The target is a bacterial acyl carrier protein.

Target sequence: MKDIIKQTYMEVLEQTGAELLVPDLENDVILLESGLDSLGFAILVATLDEKLGFDPFTMMDRPFYPSTFGEFVDIYEKMNPNK

Starting antibody Fv, numbered sequentially along each chain: VH: EVQLVESGGGLVQPGGSLRLSCAASGFTLNFRVMNWVRQAPGKGLEWVGEIIAVFKLVTTHYAESVKGRFTISRDDSKNSLYLQMNSLKTEDTAVYYCARLLPGLKDKKIHFNGFDPWGQGTTVTVSS VL: DIVMTQTPLSLSVTPGQPASISCKSSQSPPNKNLAGYLNWVLQKPGQSPQRLIYEDSKRSSGVPDRFSGSGSGTDFTLKISRVEAEDVGVYYCMQRVELPTFGQGTKLEIK

All structures and binding effects here are computational predictions, and none comes from an experiment.

VH I52V likely leaves complex formation essentially unaffected. In CDR-H2, the isoleucine rests against target S38 and L39. Valine keeps both neighbours and adds a backbone hydrogen bond to S38, so a slightly shorter branched side chain seems to serve about as well. The starting design remains the current lead.

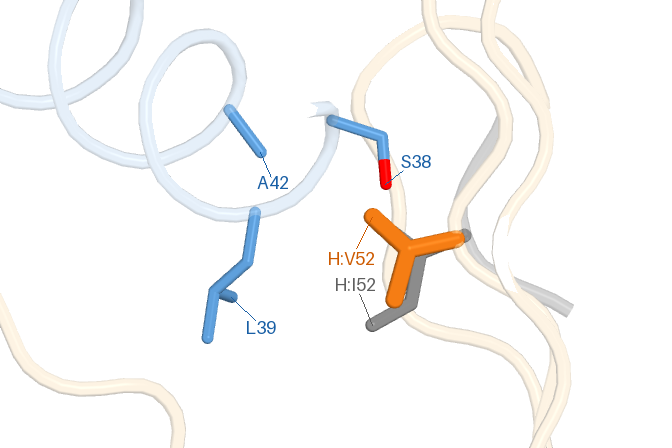
VH I52V beside target S38, L39 and A42, with the old side chain gray, the new one orange and target residues blue. Dashes in these pictures mark polar contacts in a single prediction; the description keeps to bonds found in a majority of the models.

On this prediction, VH V54F+I110Y would make binding weaker. In CDR-H2, V54 lies against target S38, F41 and A42. Phenylalanine keeps F41 and reaches target L31, L32 and F72, the very contacts that VH F55 now loses, which suggests that the adjacent rings compete for one surface. In CDR-H3, Y110 keeps target T47 and meets E50, but gives up A46 and the backbone hydrogen bond to Q15. Either edit could carry the cost.

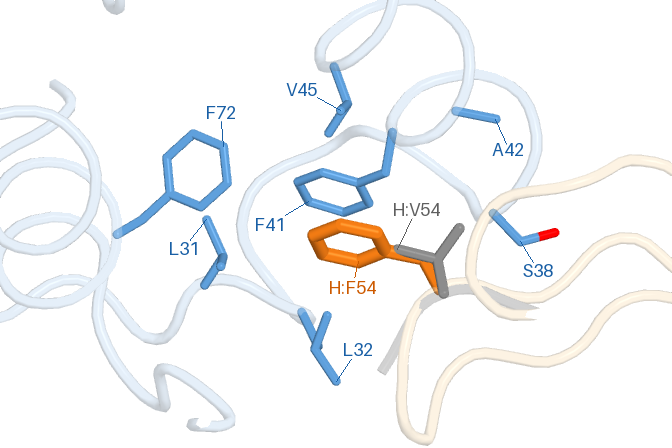
VH V54F among target L31, L32, S38, F41, A42 and F72.

For the VH V54W+T59G variant, the predicted binding affinity declines. Tryptophan extends to target V45, F57, P66 and F72 while keeping F41, and glycine, also in CDR-H2, loses the threonine's hydrogen bond to target S38. The binder shifts, making new CDR-H3 contacts but separating VH F55 from target L31, F57 and P66. Crowding may again matter, though its effect cannot be separated from that of the missing bond.

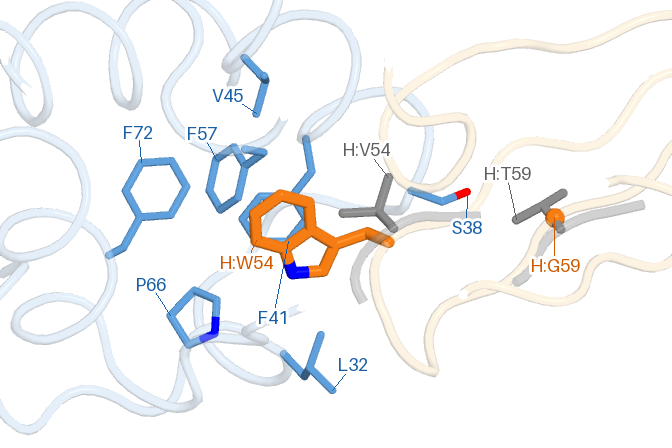
VH V54W+T59G with target S38, F41, V45, F57, P66 and F72.

Once VH L57Y+I110S is introduced, the antibody is predicted to become a much weaker binder. L57 in CDR-H2 spans target L32, D37, S38 and F41, whereas tyrosine retains only L32. Serine at VH 110 keeps none of the isoleucine's hold on target Q15, A46 and T47, and the binder settles in a different position. Loosening both loops together may explain the size of the loss.

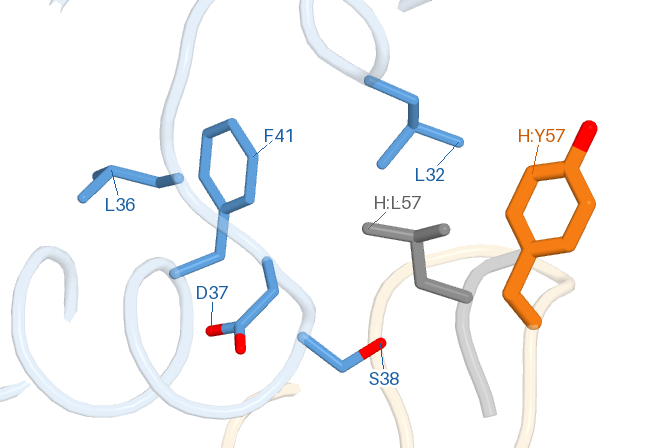
VH L57Y near target L32, D37, S38 and F41.

VH I52D+F112S, when placed in the current lead, shifts predicted binding sharply for the worse. Before the edits, VH I52 covers target S38 and L39, and F112 in CDR-H3 covers target L39, A42 and I43. The variant cannot be placed reliably on the target, so its contacts are unknown. Plausibly, a charge and a small polar group are poor partners for this largely nonpolar helical face.

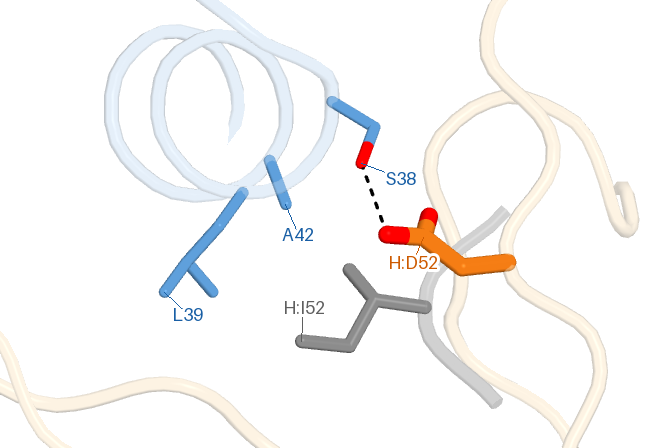
VH I52D with target S38, L39 and A42.

Incorporating VH G104L is expected to boost affinity. Neither glycine nor leucine at this CDR-H3 position touches the target consistently at this stage, so the contacts do not explain the gain. Leucine allows fewer backbone conformations than glycine and might steady the loop. G104L is carried forward into the current lead.

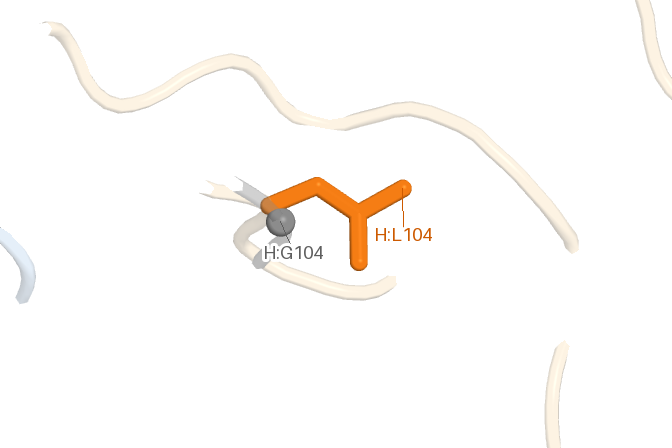
VH G104L, with no target residue close enough to be drawn.

VH T59V likely disfavors complex formation. Threonine forms a hydrogen bond with target S38, while valine only grazes that residue, and an added contact between VH F31 and target F41 does not make up the difference. Valine has nearly the shape of threonine, with a methyl in place of the hydroxyl, so this comparison points to the hydroxyl as the useful part.

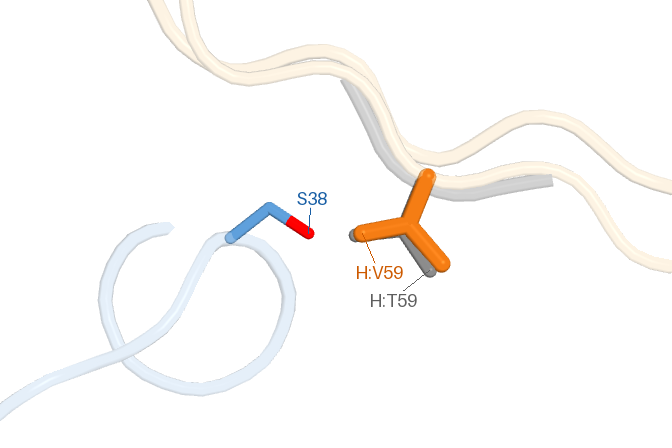
VH T59V next to target S38.

On this prediction, VH F31Y+K109E would make binding little different. In CDR-H1, F31 sits against target V45 and F57. Tyrosine preserves these contacts and adds target A42 and a hydrogen bond to D55. In CDR-H3, glutamate leans on target Q15 just as lysine does, and that uncharged partner may be indifferent to the reversal of charge. Neither edit is kept.

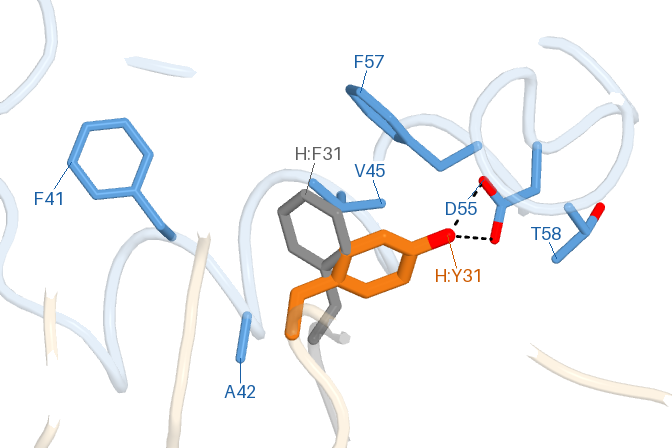
VH F31Y among target A42, V45, D55 and F57.

For the VH H111T variant, the computed binding affinity holds about steady. Histidine and threonine both merely brush target Q15, so this CDR-H3 position appears to contribute little directly. The current lead is unchanged.

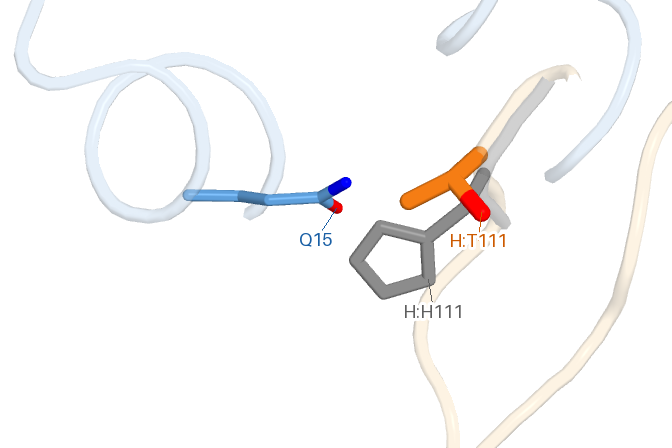
VH H111T near target Q15.

Once VH T59Y is introduced, the design becomes a weaker binder in the prediction. Tyrosine makes only glancing contact with target S38, and the hydrogen bond disappears, although VH F31 again picks up target F41. A hydroxyl alone is apparently not enough: at the far end of a ring, it is probably out of position for this serine.

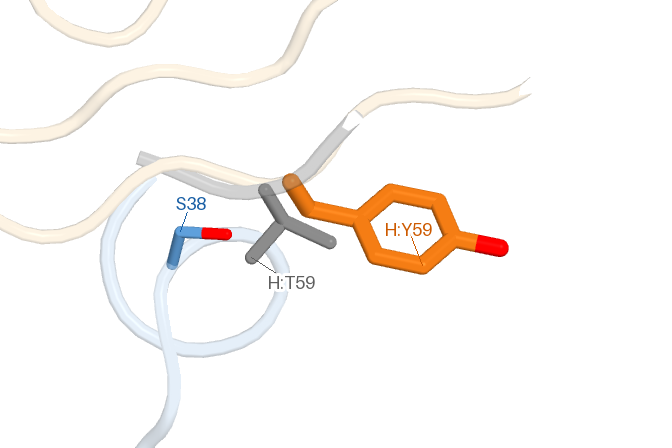
VH T59Y beside target S38.

VH F31Y, when placed alone in the current lead, leaves predicted binding about where it was. The ring still meets target V45 and F57, and now also contacts and hydrogen bonds to target D55. A new hydrogen bond need not bring a net gain, perhaps because both partners must give up bonds to water. Phenylalanine stays.

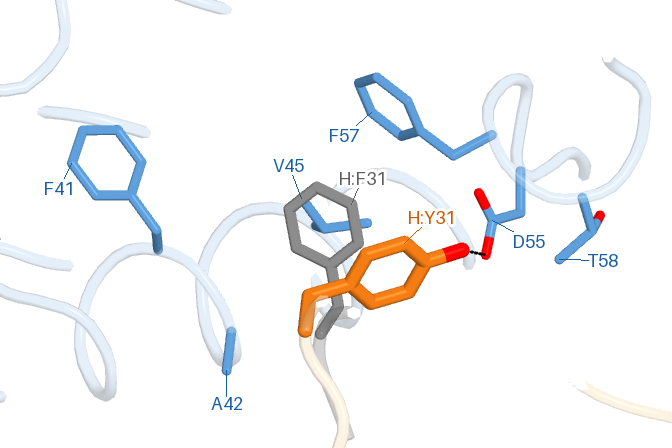
VH F31Y with target F41, V45, D55 and F57.

Incorporating VH K109Q is not expected to alter affinity appreciably. Glutamine lies against target Q15, as lysine does here and glutamate does in the earlier pair. This contact seems to accept a long polar side chain of any charge. The edit is not carried forward.

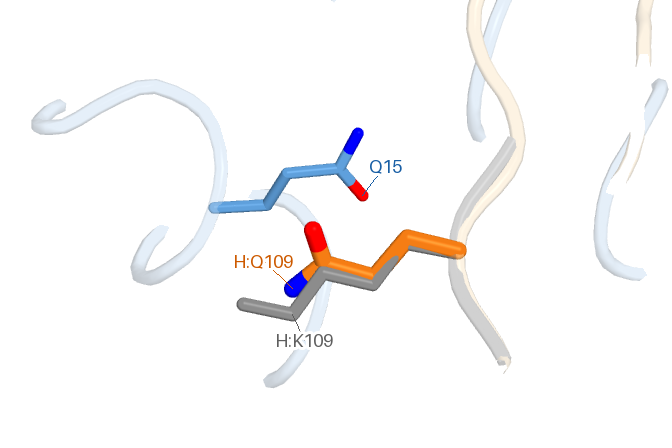
VH K109Q alongside target Q15.

VH P103V likely favors complex formation. In CDR-H3, proline touches target A46, whereas valine meets target I43, about a helical turn away. Elsewhere, VH T28 gains target F57 and VH F31 gains target F41 and F72, while VH V54 loses target A42 and VH L57 loses target L32 and D37. The benefit may come from the new aliphatic pairing, from CDR-H1 sitting more fully among the target's aromatic rings, or both. P103V joins G104L in the current lead.

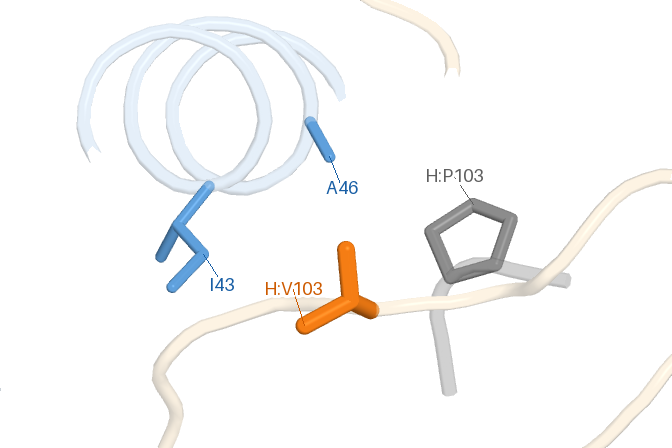
VH P103V near target I43 and A46.

On this prediction, VH T28I+F55L would leave binding much the same. In CDR-H1, isoleucine keeps the threonine's contacts with target F57 and T58 but loses the backbone hydrogen bond to T58. In CDR-H2, leucine holds target L32, Y65 and P66 while releasing L31 and F57, and VH L57 slips off target S38. The ring at VH 55 looks dispensable, although opposing effects could be cancelling. The pair is not adopted.

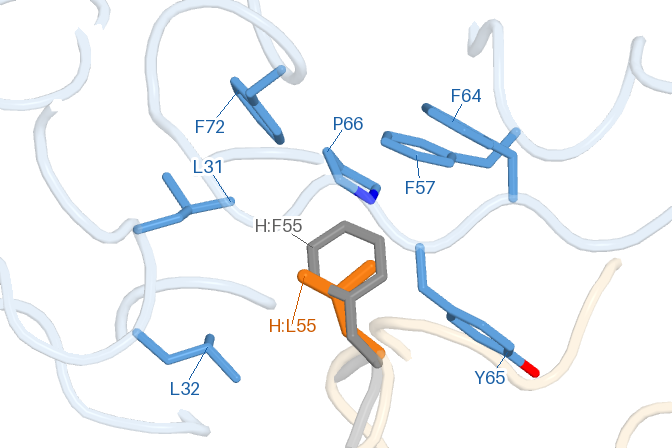
VH F55L among target L31, L32, F57, Y65 and P66.

For the VH F55L+K56D variant, the modelled binding affinity improves. Leucine again keeps target L32, Y65 and P66. Next to it, the lysine only skims target L32 and Y65, but the shorter aspartate settles against Y65. VH framework residue R74 gains a hydrogen bond to that same tyrosine, and VH L57 recovers target L32. Closer engagement of target Y65 is a plausible cause, but neither edit is tested alone, so the credit belongs to the pair. Both enter the current lead.

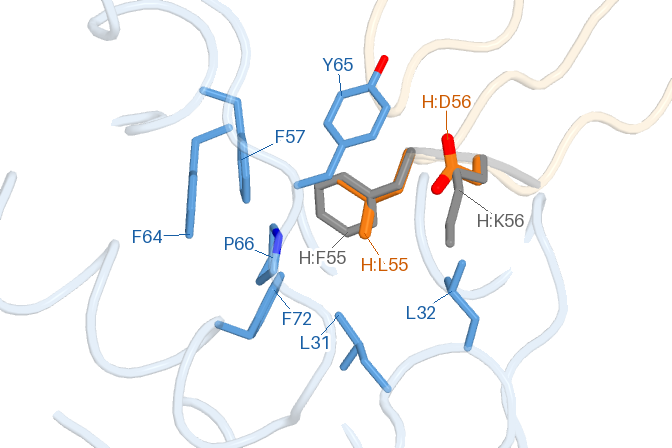
VH F55L+K56D with target L31, L32, F57, Y65 and P66.

Once VH T28Q+T59R is introduced, the antibody is expected to bind more weakly. Glutamine preserves the contacts with target F57 and T58, including the backbone hydrogen bond. Arginine scarcely reaches target S38 and loses the hydrogen bond there. VH D76 also loses target P63, and a new salt bridge from VH R32 to target D49 does not rescue the variant. The single edits at VH 59 make T59R the likelier cause.

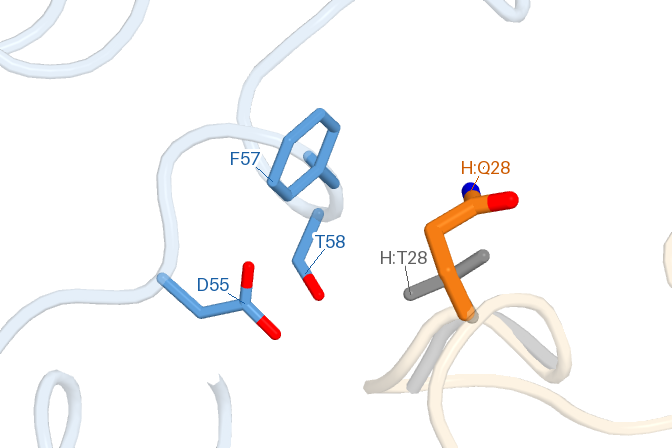
VH T28Q near target D55, F57 and T58.

VH V33F, when placed in the current lead, gives a large unfavorable shift in predicted binding. This CDR-H1 valine lies just within reach of target L39 and A42, and phenylalanine presses against both. However, VH I52 loses target L39, VH F31 loses target F72, and VH L57 loses target L32. The ring seems to make its own contacts by displacing more useful ones, and valine is retained.

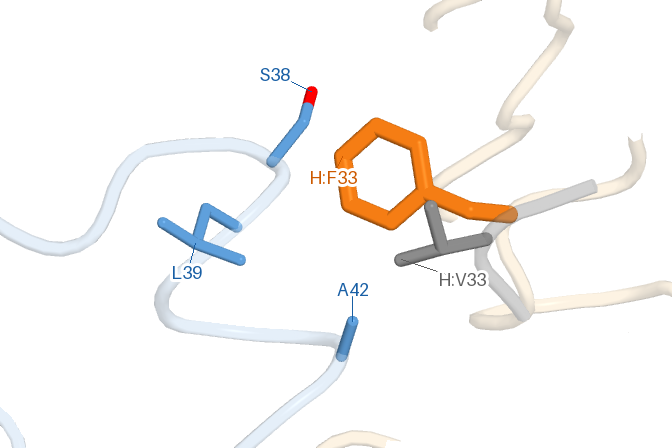
VH V33F beside target S38, L39 and A42.

The best design overall carries VH F55L+K56D+P103V+G104L and is predicted to bind far better than the starting antibody.

Final sequence: VH: EVQLVESGGGLVQPGGSLRLSCAASGFTLNFRVMNWVRQAPGKGLEWVGEIIAVLDLVTTHYAESVKGRFTISRDDSKNSLYLQMNSLKTEDTAVYYCARLLVLLKDKKIHFNGFDPWGQGTTVTVSS VL: DIVMTQTPLSLSVTPGQPASISCKSSQSPPNKNLAGYLNWVLQKPGQSPQRLIYEDSKRSSGVPDRFSGSGSGTDFTLKISRVEAEDVGVYYCMQRVELPTFGQGTKLEIK

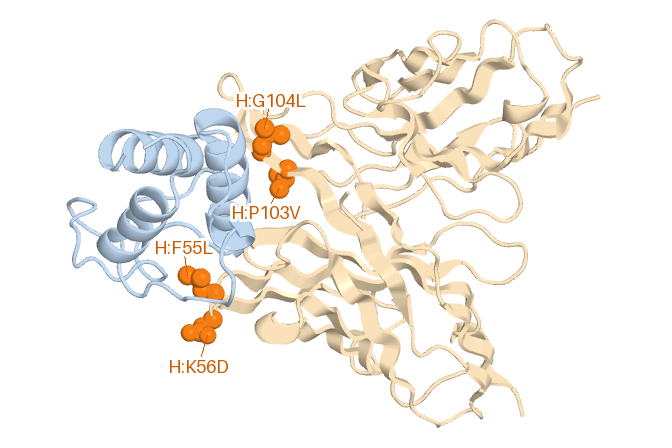
The whole final complex, with the target pale blue, the binder pale orange and side chains that differ from the start as orange spheres.

For this target, the predictions favor a closely fitted, largely nonpolar surface supplied mostly by VH. An aromatic ring at VH 31 faces target F41, V45, F57 and F72. Aliphatic side chains of modest size at VH 52, 54, 55 and 57 cover target L32, S38, L39, F41, Y65 and P66. In CDR-H3, valine at 103 and leucine at 104 are favored, and in the final complex they meet target I43, A46 and E50. VH L105, VH I110 and VL N33 gather around target Q15.

Among polar contacts, the best supported is the hydrogen bond from VH T59 to target S38, since every variant that replaces this threonine fares worse. The favored design also surrounds target Y65 with VH D56, R74 and D76, and keeps a salt bridge from VH R32 to target D55. VH 109 and 111 tolerate the polar replacements tried.

The predictions argue against a bulky ring at VH 33. Less certainly, because the evidence comes from paired edits, they also disfavor large aromatics at VH 54 and 57 and the exchange of hydrophobic residues at VH 52, 110 and 112 for polar ones. Here a larger side chain is best judged by what its neighbours lose as well as by what it gains.